Designing a minibinder against MoaD

The target is the molybdopterin synthase subunit MoaD from Actinomycetes.

Target sequence: MPKIFVPTIMRKHTANQSAVEVAGSTVSEAIDNLLVSYPTVGELLRGSDGRLRAYLNVFVNGDDIRGLDGEQTGLTEKDEVLVLPAMAGG

Starting binder: SKRYAADMSDVEKMPEKMKKKVLKNIIKLIKEYAEENGLDPDDESIRIIVVFKDGKTIEMPFKEFLEKALDKFANVGNLTFILEYDED

A model of the two together, with the target as the first chain:
Amino acid sequence: MPKIFVPTIMRKHTANQSAVEVAGSTVSEAIDNLLVSYPTVGELLRGSDGRLRAYLNVFVNGDDIRGLDGEQTGLTEKDEVLVLPAMAGG
Amino acid sequence: SKRYAADMSDVEKMPEKMKKKVLKNIIKLIKEYAEENGLDPDDESIRIIVVFKDGKTIEMPFKEFLEKALDKFANVGNLTFILEYDED
């Protein structure tokens, strides 16, 4: 199964796991399955419109999905997905 | 002042090759953000604050970060990088 690495600030919502193995053939499916298993982390990842929150950067094997197919980026069983927040503030 | 923060706090357990690749992309994100906001890397008032897992911080000019961060932080997991600059 692909692994989703969650940021430290979300780790309490994944039973203190830094990485969670989830089924999914796309980033979108893997995140949806993560939300089924850990609903509170899912709400941190997706807004009320069902999309990834704009402040999150998602990488598949270190490649930013914005340079790939976005949430429809394909995953294999060996792939590693990293979710990192990046926020502007003042 | 304004800040842009990128968090690498969960890369510690990733393969080393993946850590370096993620770090390259984080540097690119910070660089792209700076370009979009008209920030000149040669402006020494623009700072990167690096926050380590234990809460310690170091600070460097943005230019130094762009030149040296890949080598300096390639083997370090659990970092947060904060780009800090003035609005003017």

Every structure and binding outcome here comes from computation, not experiment.

Round 1. Problem: Binder Met14 sits in a loop and Asn25 in the first helix, with no known contacts because the starting design has no reliable pose. True or false: M14A+N25Y is predicted to improve binding. Solution: False, it underperforms. The pose remains uncertain, so there are no contacts to explain why.

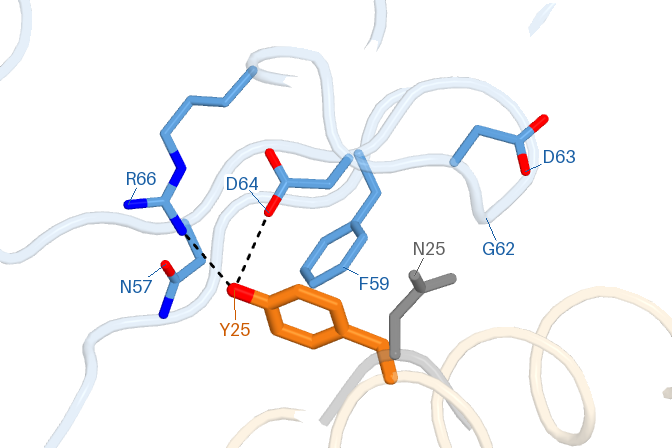
N25Y near target Phe59 and Gly62, with the old side chain gray, the new one orange and target residues blue. Here and below, any dashes link polar atoms that lie close in one sampled model; only those that persist from model to model count as bonds in the text.

Round 2. Problem: Binder Asn25 and Leu29 share that helix, their partners unknown. Does N25L+L29R strengthen, weaken or preserve predicted binding? Solution: It weakens it. Again, no dependable pose emerges.

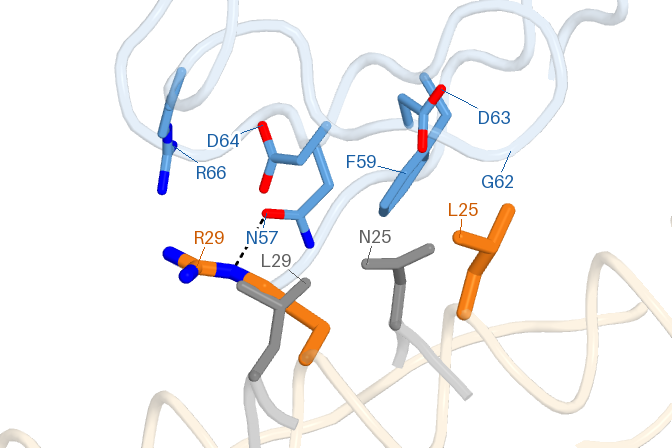
N25L+L29R near target Asn57, Phe59 and Asp64.

Round 3. Problem: M14K puts a charge in the binder's loop, which has no established contacts. Does it lose predicted affinity? Solution: Yes. The complex is too uncertain to suggest a cause, and the starting sequence remains the working design.

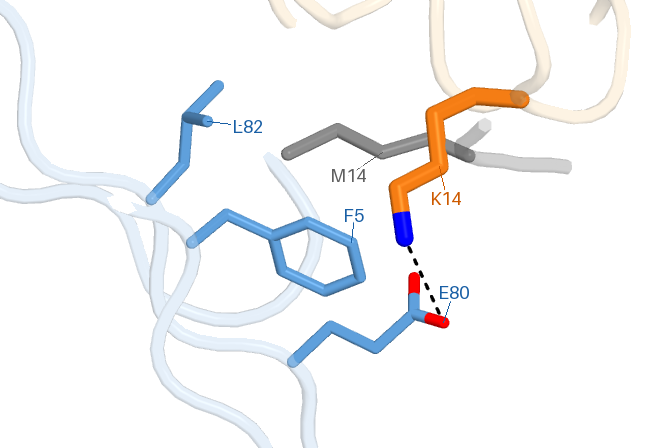
M14K near target Phe5, Glu80 and Leu82.

Round 4. Problem: Binder Asp7 lies in the first strand, with no known partner. Is D7Y bad news for predicted binding? Solution: No, binding rises, and this becomes the working design. A credible pose appears, with Tyr7 forming a backbone hydrogen bond to target Pro85 and resting against Pro85 and Met87. An aromatic ring probably suits this nonpolar stretch better than a carboxylate.

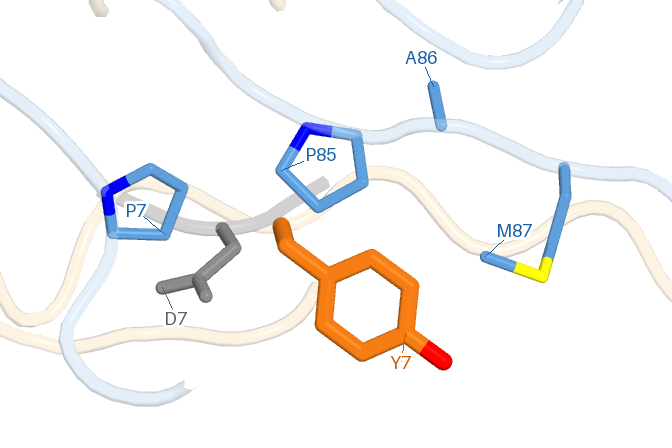
D7Y beside target Pro85, Ala86 and Met87.

Round 5. Problem: In the binder's helix, Met18 leans on target Glu80, while Asn25 touches Phe59 and hydrogen-bonds to the Gly62 backbone. What would you predict for M18R+N25D? Solution: A steep decline, and the pose becomes unreliable. Aspartate cannot donate a hydrogen bond as asparagine does, and target Asp63 and Asp64 may repel it, though Arg18 could share the blame.

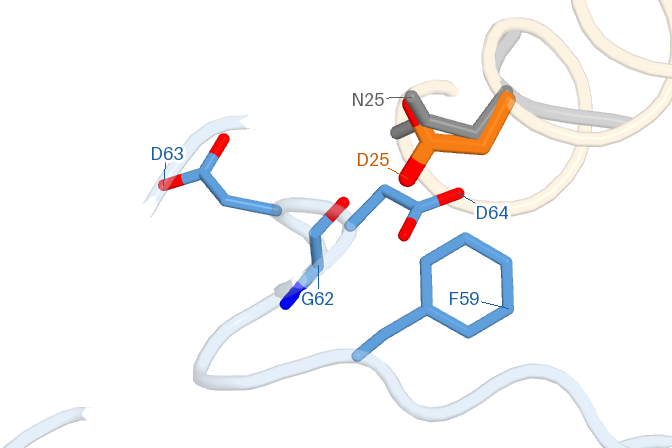
N25D laid onto the earlier design's pose, near target Phe59, Gly62, Asp63 and Asp64.

Round 6. Problem: Binder Ala5, in the strand, pairs backbones with target Met87, and helical Leu29 contacts Asn57. True or false: A5I+L29I is predicted to beat the working design. Solution: True, and both substitutions are kept. Ile5 retains the backbone bond and Ile29 also reaches Phe59, although binder Tyr7 leaves Met87 and Tyr33 leaves Ala88. Either isoleucine's liking for strands or the added nonpolar contact could account for the gain.

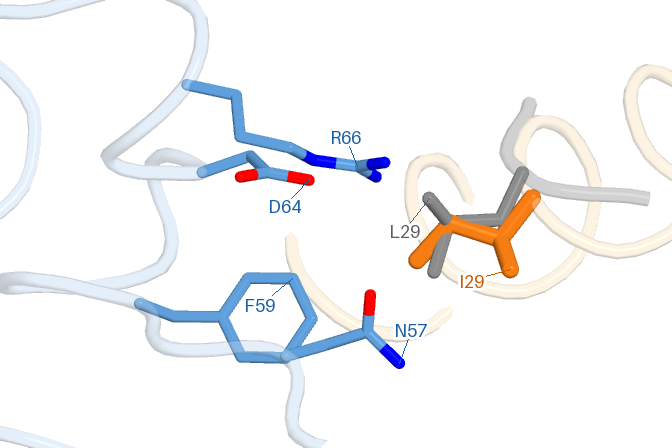
L29I beside target Asn57, Phe59 and Asp64.

Round 7. Problem: Binder Ala6, in the strand, grazes target Pro85 and Ala86, while Asn25 holds Phe59 and Gly62. What is your estimate for A6Y+N25V? Solution: Predicted binding weakens sharply, leaving no trustworthy pose. Valine's side chain cannot hydrogen-bond to Gly62, and tyrosine may crowd the strand, but the two effects cannot be separated.

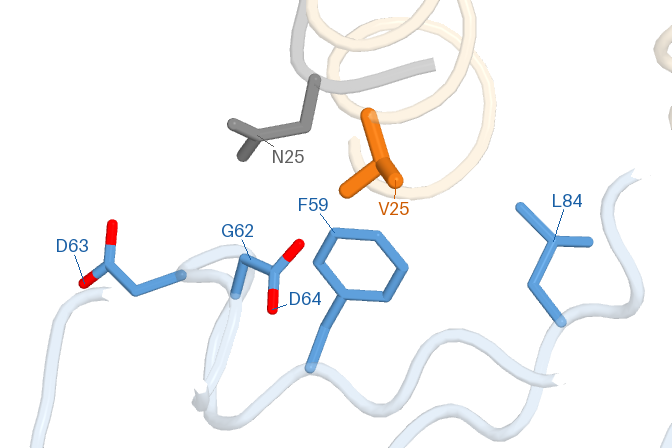
N25V near target Phe59, Gly62 and Leu84.

Round 8. Problem: Binder Ser9, in the loop, brushes target Pro7, Thr8, Leu82 and Leu84, and Asn25 still meets Phe59 and Gly62. Does S9V+N25S lose predicted affinity? Solution: No, it gains, and the pair carries forward. Ser25 keeps both interactions, suggesting that a small hydroxyl is enough here, while Val9 only skims Leu84. The binder strand also shifts: Tyr4 leaves Ala86 and Met87 to take over Arg3's backbone bond with Gly89, and Ile5 meets Ala88.

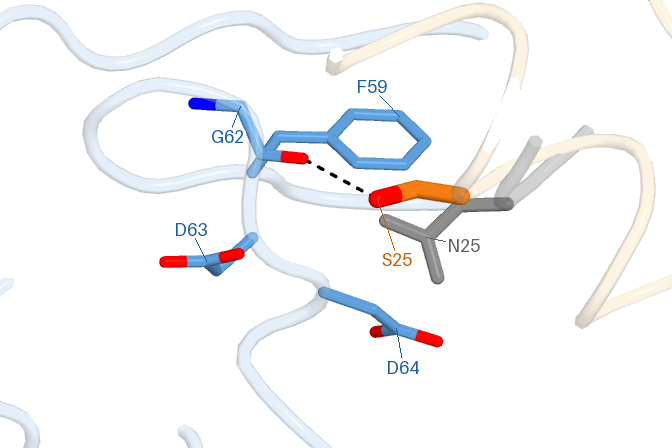
N25S beside target Phe59 and Gly62.

Round 9. Problem: Helical binder Ile26 rests on target Phe59, while Asn75, in a distant loop, has no stable contact. Is I26L+N75D bad news for predicted binding? Solution: No, binding rises, and both stay. Leu26 merely grazes Leu84 and Asp75 stays unengaged, so the benefit may be indirect. Binder Val9 settles onto Leu84 and Asp10 gains backbone hydrogen bonds with Thr8, though some neighboring contacts fade.

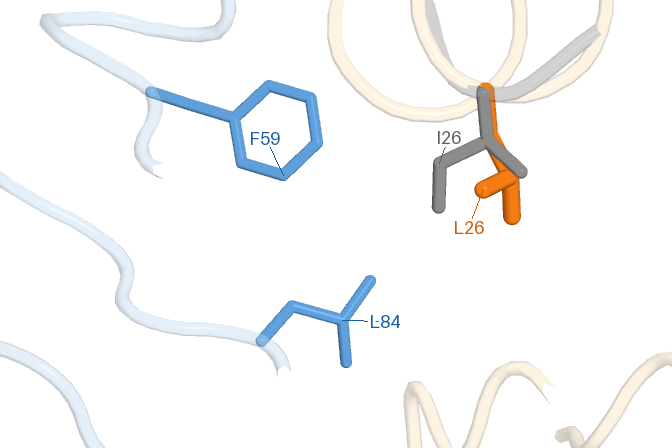
I26L near target Phe59 and Leu84.

Round 10. Problem: Binder Asp40 occupies a loop with no lasting target contact. What would you predict for D40S? Solution: Essentially no change, so it is not adopted. Binder Met18 picks up target Gly62, but Ser40 itself is probably too far from the interface to matter.

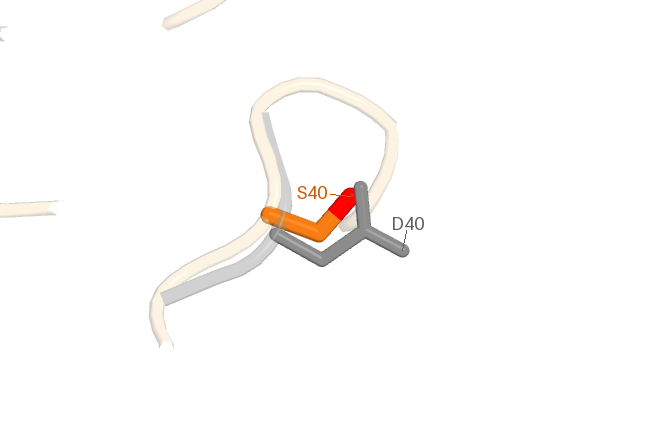
D40S, with no target residue close enough to draw.

Round 11. Problem: Binder Lys13, in the loop, lightly touches target Phe5, and Ser25 engages Phe59 and Gly62. True or false: K13Y+S25V is predicted to outperform the working design. Solution: False, it falls far behind and has no reliable pose. This echoes the earlier valine at 25 and again points to the missing hydrogen bond, though Tyr13 may contribute.

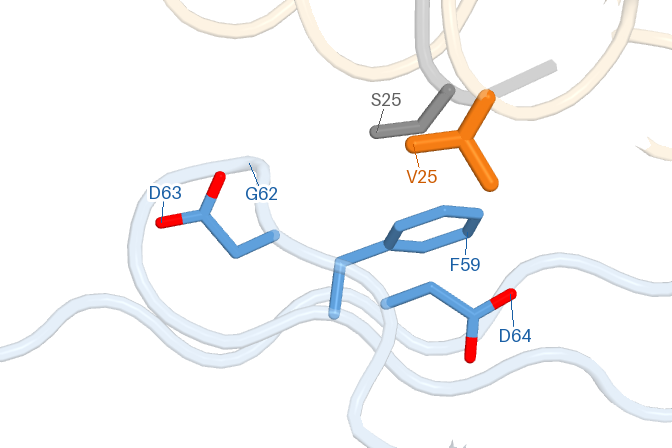
S25V near target Phe59 and Gly62.

Round 12. Problem: Binder Met8, in the strand, lies against target Ile9 and Met87, and loop residue Pro15 against Phe5 and Glu80. Does M8L+P15V strengthen, weaken or preserve predicted binding? Solution: It weakens it greatly. Leu8 only brushes Leu84, Val15 only brushes Glu80, and binder Asp10 loses its backbone bonds to Thr8. Methionine's longer reach may be needed to bridge Ile9 and Met87, though Val15 clouds that reading.

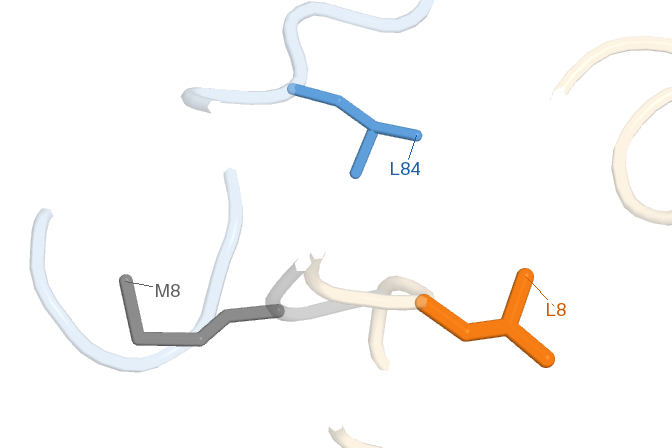
M8L near target Leu84, with the old binder laid onto the new pose.

Round 13. Problem: Binder Pro15 contacts target Phe5 and Glu80, while helical Lys19 has no steady partner. Does P15S+K19L lose predicted affinity? Solution: No, it gains and becomes the working design. Neither new residue holds the target, but binder Met14 now reaches Phe5 and Leu82, and Val22 reaches Phe59, as Val9, Val11 and Glu12 each drop a contact. The pair may let the loop and helix settle more snugly onto nonpolar surface.

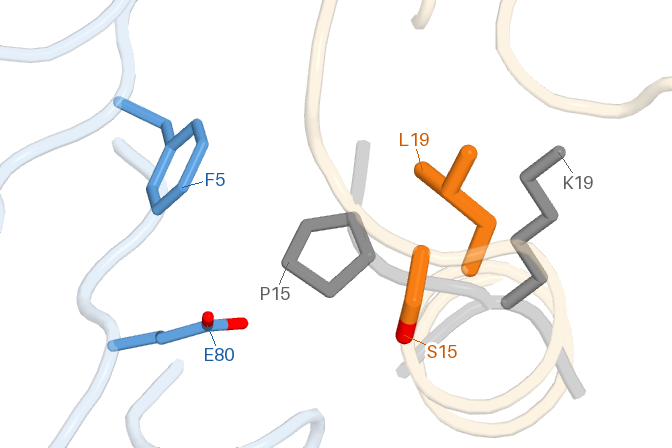
P15S+K19L, with target Phe5 and Glu80.

Round 14. Problem: Helical binder Ile29 sits against target Asn57, Phe59 and Asp64. Is I29M bad news for predicted binding? Solution: Yes, binding suffers badly. Met29 keeps the same partners and binder Lys21 gains a salt bridge with Asp63, but Val22 loses Phe59 and Met8 loses Ile9. The longer side chain may nudge the binder out of its nonpolar packing.

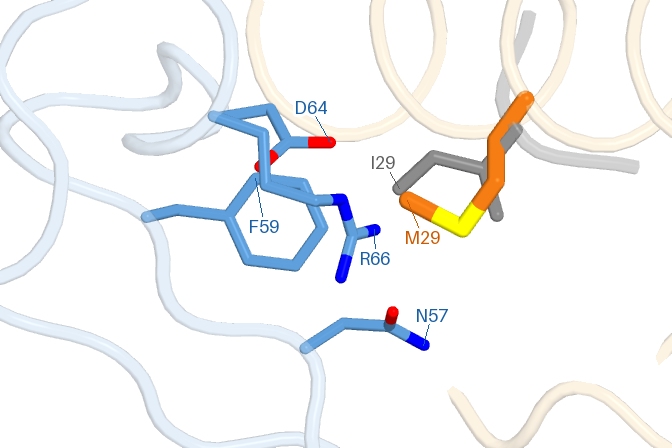
I29M beside target Asn57, Phe59 and Asp64.

Round 15. Problem: Binder Tyr4, in the strand, lies on target Gly89 and pairs with its backbone, while Ser25 meets Phe59 and Gly62. What would you predict for Y4E+S25K? Solution: A large decline, with no dependable pose. Lysine may be too long for serine's niche despite the acids nearby, or the strand may miss its aromatic ring.

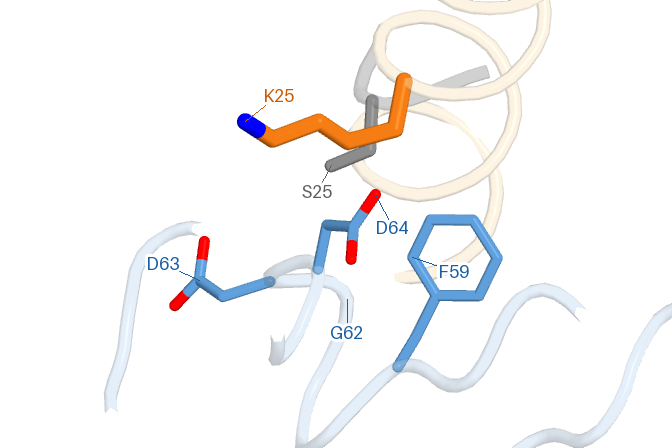
S25K near target Phe59, Gly62, Asp63 and Asp64.

Round 16. Problem: Binder Ile29 again starts against target Asn57, Phe59 and Asp64. True or false: I29K is predicted to outperform the working design. Solution: False, it does far worse. Lys29 gains a hydrogen bond to Asn57 and a salt bridge with Asp64, but approaches the like charge of Arg66. As with methionine, binder Val22 loses Phe59 and Met8 loses Ile9, suggesting that shape matters more here than added polar bonds.

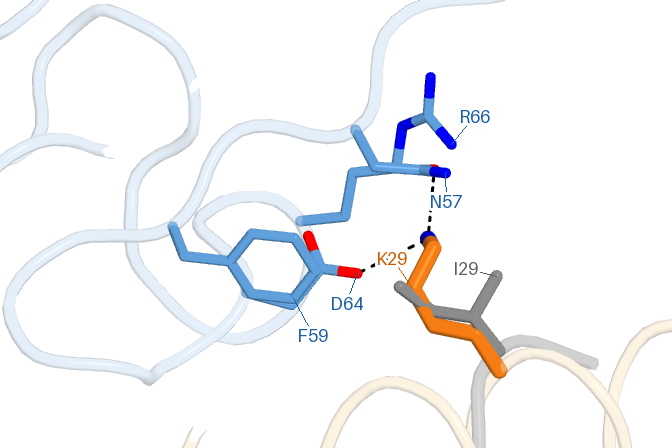
I29K beside target Asn57, Phe59, Asp64 and Arg66.

The best design comes from round 13 and carries A5I+D7Y+S9V+P15S+K19L+N25S+I26L+L29I+N75D. It has a confidently modelled interface and is predicted to bind far better than the start.

Final binder: SKRYIAYMVDVEKMSEKMLKKVLKSLIKIIKEYAEENGLDPDDESIRIIVVFKDGKTIEMPFKEFLEKALDKFADVGNLTFILEYDED

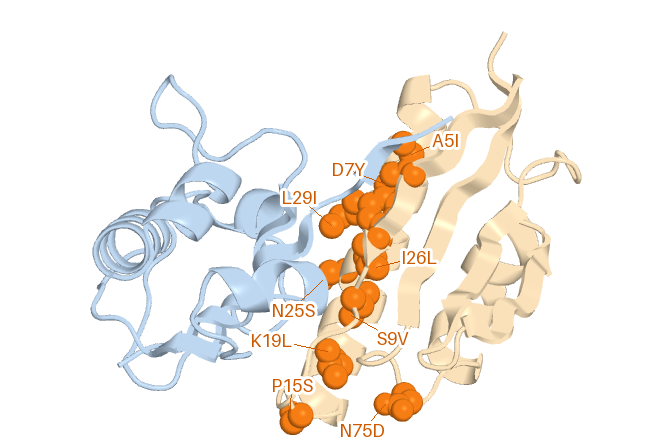
The final complex, with the target pale blue, the binder pale orange and side chains that differ from the start as orange spheres.

The predictions favor a binder strand running along target residues 86 to 89, with backbone bonds from Tyr4 to Gly89 and Ala6 to Met87. Its side chains should be largely nonpolar: an aromatic at 7, isoleucine at 5 against Ala88, and methionine at 8 bridging Ile9 and Met87. In the binder's loop, Val11 and Met14 cover target Phe5 and Leu82, Asp10 hydrogen-bonds to Thr8, and Glu12 pairs with Arg11.

On the helix, the models favor surrounding target Phe59 with nonpolar Val22, a compact, branched isoleucine at 29, and a small, neutral hydrogen-bond donor at 25 for the Gly62 backbone. They disfavor long, flexible side chains at 29, even one that adds a salt bridge. Nonpolar, bulky or charged residues at 25 also look best avoided, although each was tried alongside another substitution.